# Antibody variants against a ferritin/DPS domain-containing protein

The target is a ferritin/DPS domain-containing protein: MLEQKLEEILEWLLILSLATKENHWNLRGKEFFYLHEKLDEFHEDITEYADTVAERARAREMYLAPKVSYEFSGESVSYLQVVSGIKSSLESLTMVLSGAIFNITDDLATQDVLIEIKRGVDKWLWMFTESAR

The starting antibody Fv, with heavy (HC) and light (LC) chains each numbered sequentially: VH: QVQLVQSGAEVKKPGASVKVSCKAFGYIFTSYSIHWVRQAPGQGLEWVGWINPFLGRTNYAQKFQGRVTMTRDTSISTAYMELSRLRSDDTAVYYCARLAREEFRLDIWGQGTMVTVSS VL: DIQMTQSPSSVSASVGDRVTIACRASESIGNYLNWYQQRPGKAPQLLIYARSNLASGVPSRFSGSGSGTDFTLTINSLQPEDFATYYCQQSSDSPFTFGGGTKLEIK

All structures here are modelled, and all binding effects are computed from them rather than measured.

## 1. HC S31Q and W50I

HC Ser31 in CDR-H1 touches target Ser84 and makes a backbone hydrogen bond to Ser88, while HC Trp50 in CDR-H2 lies against target Trp12 and Ser92. What happens with glutamine and isoleucine in their places?

Predicted affinity falls sharply, so the starting design remains the parent. Neither new residue can be placed reliably. Losing the broad indole may matter, but the two effects cannot be separated.

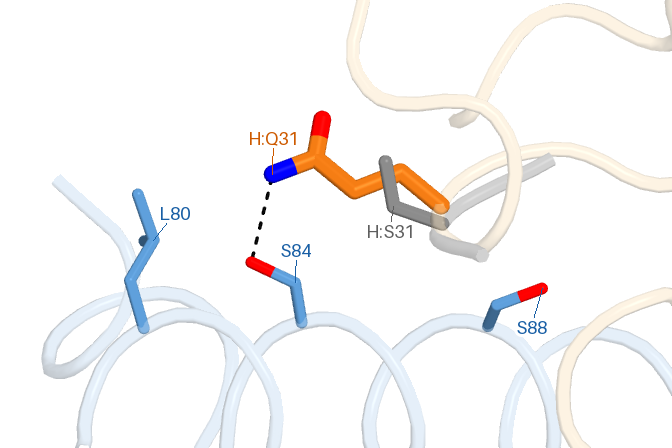
HC S31Q, with the old side chain gray, the new one orange, and target Leu80, Ser84 and Ser88 blue. Here and below, any dashes link polar atoms that lie close in one sampled model; some don't hold up in repeat predictions, and the text doesn't count them.

## 2. HC S31D and R101Y

HC Arg101 in CDR-H3 touches target Glu91 but sits near the likewise positive Lys87. What if it becomes tyrosine while HC Ser31, beside target Ser84 and Ser88, becomes aspartate?

Predicted binding is about unchanged, and the parent stays. Tyr101 meets target Glu91, Thr94 and Leu125, Asp31 only grazes the surface, and HC Ile28 loses target Leu80. A gain and a loss may be cancelling.

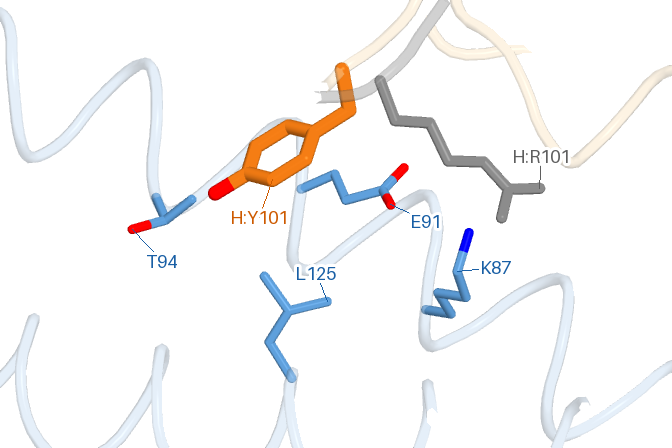
HC R101Y with target Lys87, Glu91, Thr94 and Leu125.

## 3. HC F54I

HC Phe54 in CDR-H2 rests on target Gly85 and Ile86. How does isoleucine compare?

The calculation strongly disfavors it, and Phe54 stays. The mutant's contacts are uncertain, but a side chain that branches next to the backbone may fit poorly against the helix at Gly85.

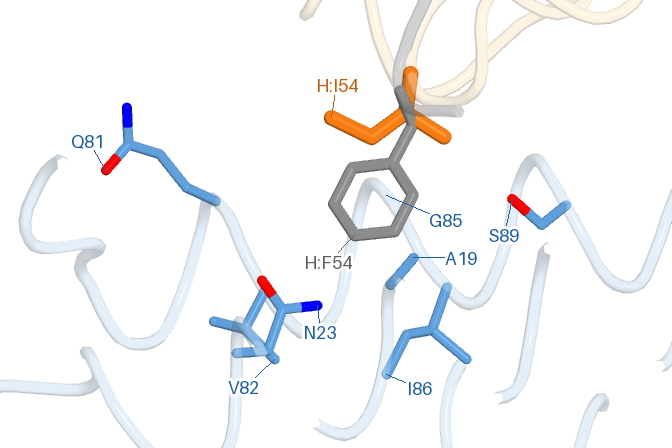
HC F54I with target residues including Gly85, Ile86 and Ser89.

## 4. HC R57F

HC Arg57 in CDR-H2 forms a salt bridge with target Glu11 and lies along Trp12 and Ile15. What does phenylalanine do here?

It is predicted to impair binding and is dropped. No dependable structure emerges, though the likely cost is the salt bridge, which a neutral ring cannot form.

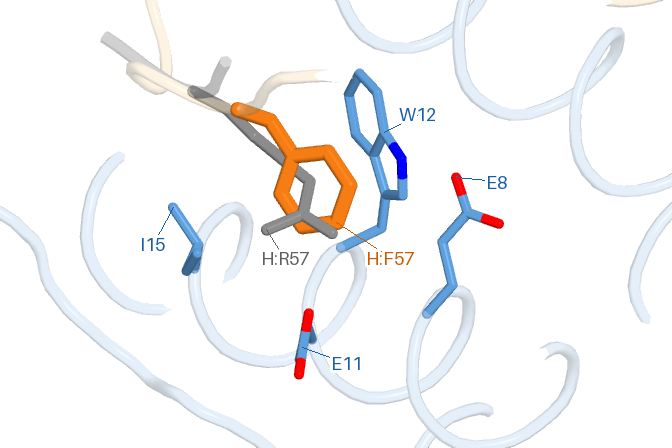
HC R57F with target Glu8, Glu11, Trp12 and Ile15.

## 5. HC F54Y and L55F

HC Phe54 covers target Gly85 and Ile86, and HC Leu55 nestles among target Trp12, Ile15, Leu16 and Ser89. What follows from enlarging both?

This mutant is expected to be a much weaker binder, so the parent stands. Its geometry is unresolved. Crowding against the target helices is plausible, but neither replacement can be blamed alone.

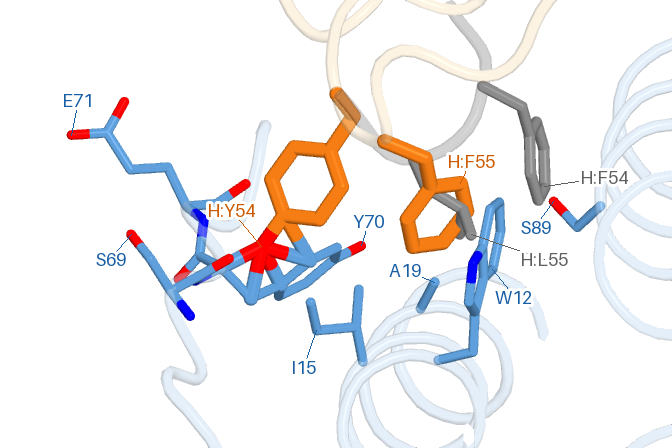
HC F54Y and L55F with target residues including Trp12, Ile15, Tyr70 and Ser89.

## 6. HC I28N

HC Ile28 in CDR-H1 contacts target Leu80. How does asparagine, similar in size but polar, fare?

It is expected to hurt, and Ile28 is retained. The model gives no trustworthy placement, but an amide is probably a poorer partner for leucine's hydrocarbon side chain.

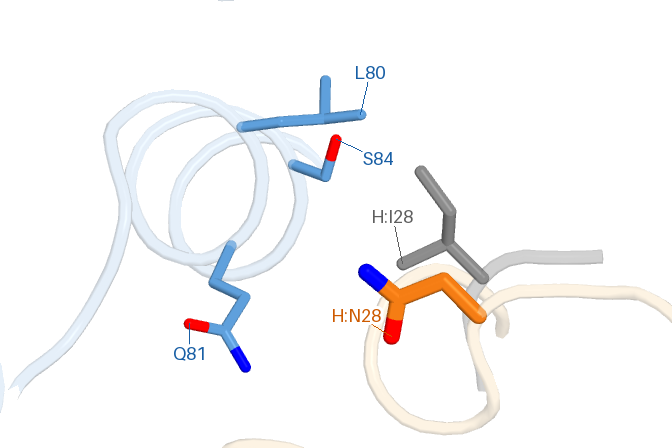
HC I28N with target Leu80, Gln81 and Ser84.

## 7. HC L55Y

What if HC Leu55 alone, among target Trp12, Ile15, Leu16 and Ser89, becomes tyrosine?

Predicted affinity falls steeply, and leucine stays. The new contacts cannot be read with confidence. This largely hydrophobic site may lack room for an aromatic ring, which would also fit mutant 5.

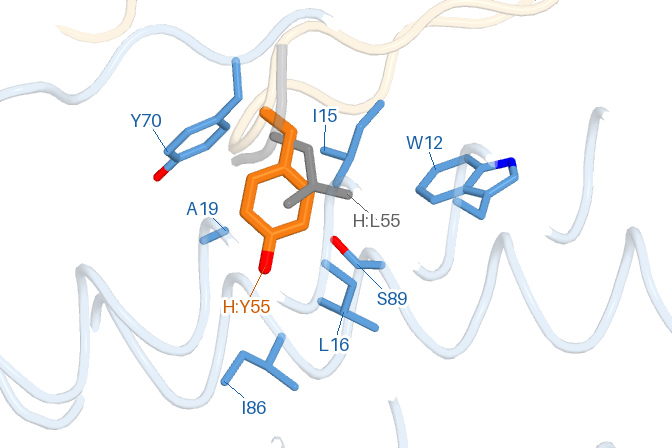
HC L55Y with target residues including Trp12, Ile15, Leu16 and Ser89.

## 8. HC R101Y

HC Arg101 still touches target Glu91 and lies near Lys87. What does tyrosine do with HC Ser31 left in place?

It is predicted to improve binding greatly, and this mutant becomes the parent. Tyr101 lies against target Glu91, Thr94 and Leu125, while HC Asn52 trades its hydrogen bond to target Ser89 for bonds to Ser92 and the Ser88 backbone. The ring probably adds packing while removing charge repulsion. By comparison, S31D appears to cancel this gain in mutant 2, perhaps by putting negative charge near target Glu91.

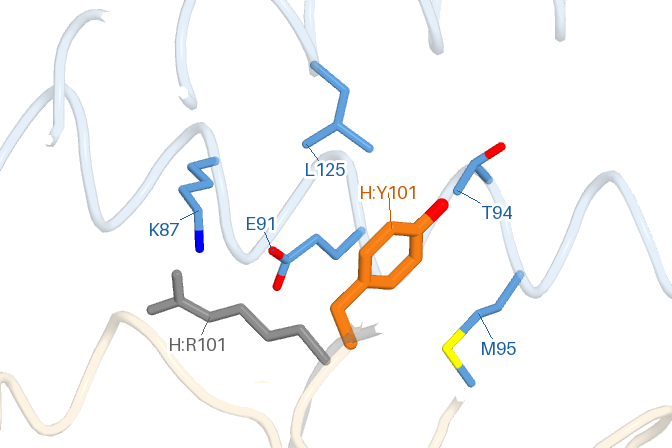
HC R101Y with target Lys87, Glu91, Thr94, Met95 and Leu125.

## 9. HC T30I and F54L

HC Thr30 in CDR-H1 makes a backbone hydrogen bond to target Ser88, and HC Phe54 touches target Gly85 and Ile86. How do isoleucine and leucine, respectively, compare?

The calculation favors the pair, and both are carried forward. Ile30 and Leu54 each contact target Gly85, and HC Asn52 regains its bond to target Ser89. Glycine leaves the helix surface open, and these aliphatic groups may cover it well. Neither earns the credit alone, but position 54 evidently need not be aromatic.

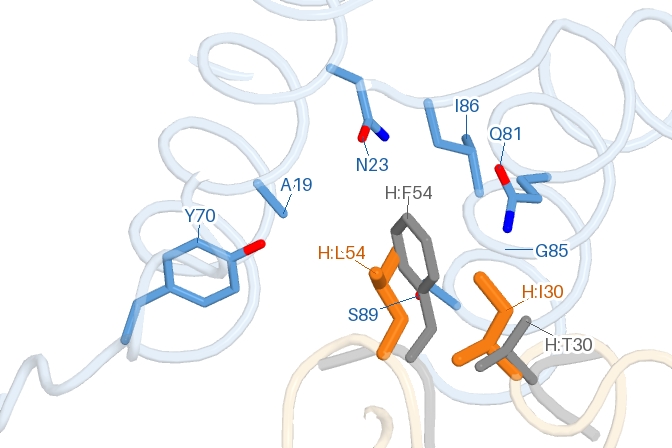
HC T30I and F54L with target residues including Gln81, Gly85, Ile86 and Ser89.

## 10. HC L55W

HC Leu55 occupies the site around target Trp12, Ile15 and Leu16. With leucine now beside it at HC 54, what is the effect of tryptophan?

It is expected to hurt badly and is not kept. No reliable arrangement is found. Every mutant with a ring at position 55 fares poorly, suggesting a limit on size or shape.

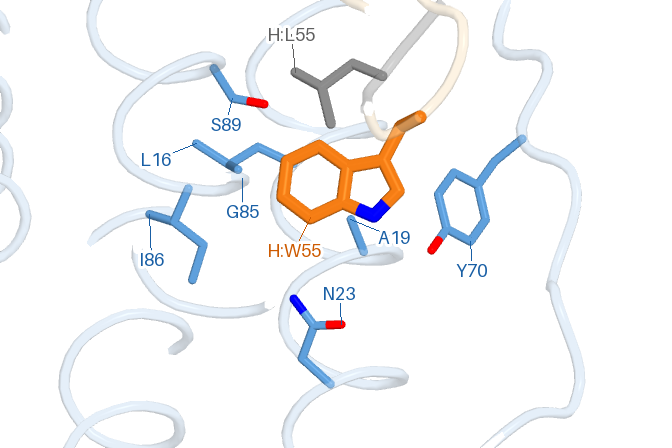
HC L55W with target residues including Leu16, Ala19, Tyr70 and Ser89.

## 11. HC Y101K

HC Tyr101 spans target Glu91, Thr94, Met95 and Leu125 in this parent. What happens with lysine?

Predicted affinity falls a long way, so tyrosine stays. Lys101 leaves that patch and lies against target Lys87. Lost ring packing and renewed repulsion probably both contribute, echoing the original arginine.

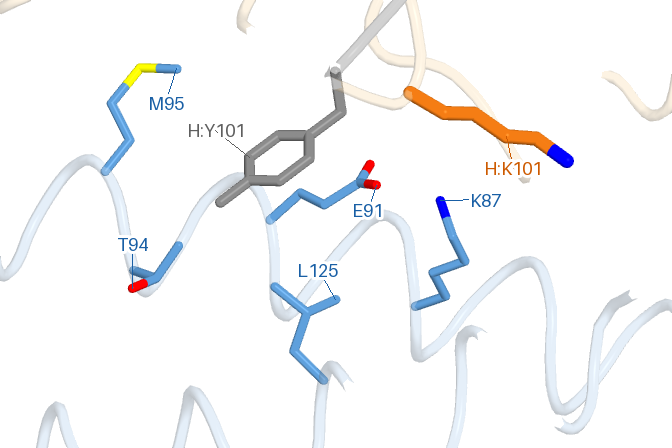
HC Y101K with target Lys87, Glu91, Thr94, Met95 and Leu125.

## 12. HC S33G and R57L

HC Ser33 in CDR-H1 hydrogen-bonds to target Ser92, while HC Arg57 pairs with target Glu11 and touches Trp12 and Ile15. What do glycine and leucine do in their places?

Together they are predicted to impair binding severely, and neither is kept. Gly33 makes no lasting contact. Leu57 still touches target Glu11, Trp12 and Ile15, but without a salt bridge. HC Asn52 also loses its bond to the target Ser88 backbone, and HC Tyr101 loses target Leu125. The missing polar interactions are a likely cause, though each replacement's share is unknown.

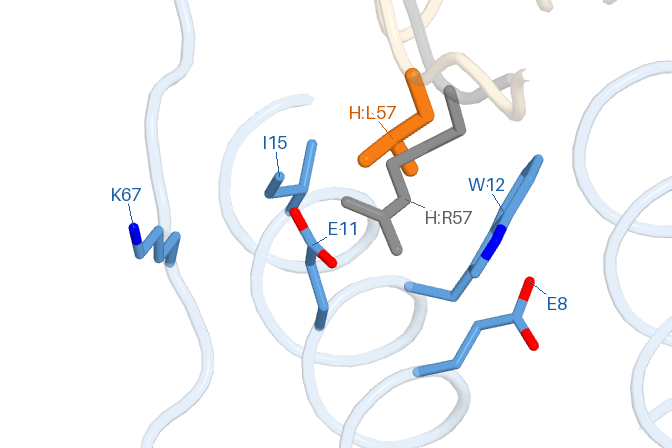
HC R57L with target Glu8, Glu11, Trp12, Ile15 and Lys67.

## 13. LC D93F

LC Asp93 in CDR-L3 has no consistent target partner in the parent. How does phenylalanine fare?

The calculation finds little difference, and Asp93 stays. Phe93 reaches target Phe102, HC Leu99 meets target Met95, and HC Ile30 gains a backbone hydrogen bond to target Ser88. These added contacts do not explain the flat result.

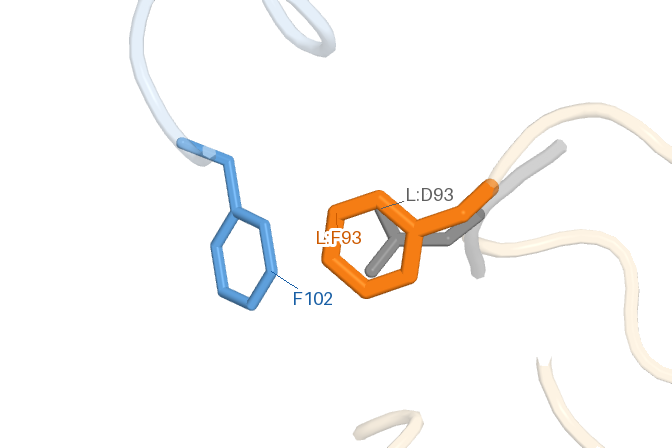
LC D93F with target Phe102.

## 14. LC S92L

The neighboring LC Ser92 also lacks a stable target contact. What does leucine do there?

Predicted affinity rises, making this mutant the parent. Leu92 rests against target Phe102, LC Phe96 contacts target Met95, and HC Ile30 gains the backbone bond to target Ser88, although HC Ser31 loses its packing against target Ser84. Covering Phe102 probably helps, but mutant 13 suggests that merely touching it is not enough.

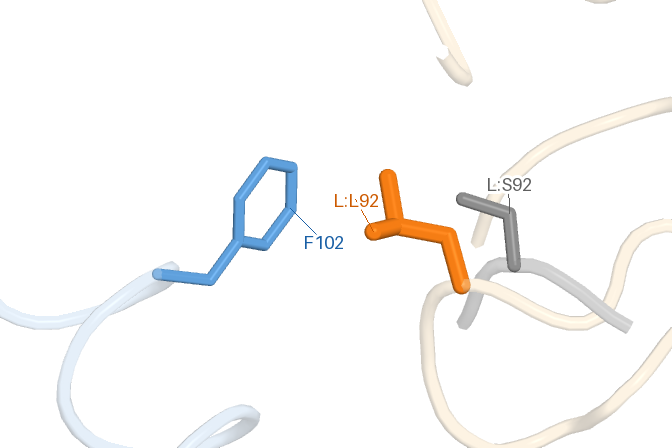
LC S92L with target Phe102.

## 15. LC E27N

LC Glu27 in CDR-L1 only brushes target Phe102. What comes of the shorter, neutral asparagine?

Predicted binding is essentially level, and the parent is retained. Asn27 makes no persistent contact, so this peripheral position probably contributes little with either residue.

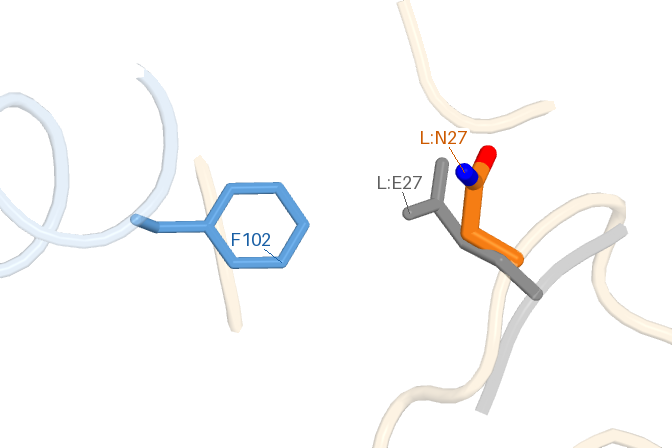
LC E27N with target Phe102.

## What the predictions favor

Mutant 14 is the best design overall and is expected to be a much stronger binder than the start. It carries HC T30I, F54L and R101Y with LC S92L: VH: QVQLVQSGAEVKKPGASVKVSCKAFGYIFISYSIHWVRQAPGQGLEWVGWINPLLGRTNYAQKFQGRVTMTRDTSISTAYMELSRLRSDDTAVYYCARLAYEEFRLDIWGQGTMVTVSS VL: DIQMTQSPSSVSASVGDRVTIACRASESIGNYLNWYQQRPGKAPQLLIYARSNLASGVPSRFSGSGSGTDFTLTINSLQPEDFATYYCQQSLDSPFTFGGGTKLEIK

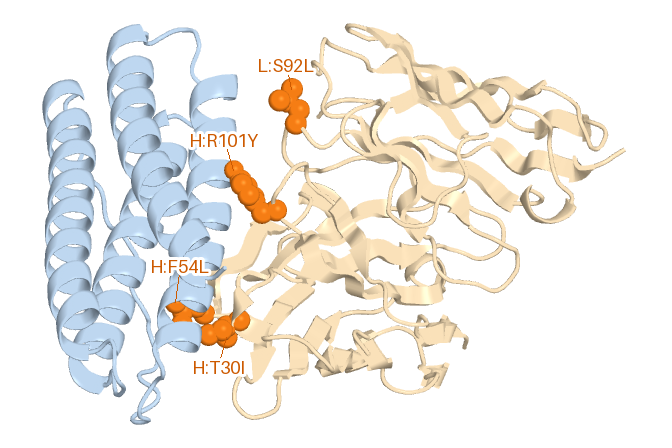
The final complex, with the target pale blue, the binder pale orange, and side chains that differ from the start as orange spheres.

The modelled interface lies on the target's helices and is carried mostly by the heavy chain. The clearest gain comes from a neutral aromatic, tyrosine, at HC 101, against target Glu91, Thr94, Met95 and Leu125.

Elsewhere the predictions favor aliphatic side chains: HC Leu55 among target Trp12, Ile15 and Leu16, HC Ile28 on target Leu80, HC Ile30 and Leu54 together over target Gly85, and LC Leu92 on target Phe102. They also favor a positive HC Arg57 opposite target Glu11. HC Trp50 against target Trp12, and the hydrogen bonds from HC Ser31, Ser33 and Asn52 to the target's serines, look worth preserving, though none of these residues is replaced on its own.

The predictions argue against positive charge at HC 101, aromatic rings at HC 55, isoleucine at HC 54, asparagine at HC 28, aspartate at HC 31, and trading the HC 57 salt bridge for hydrophobic contact alone.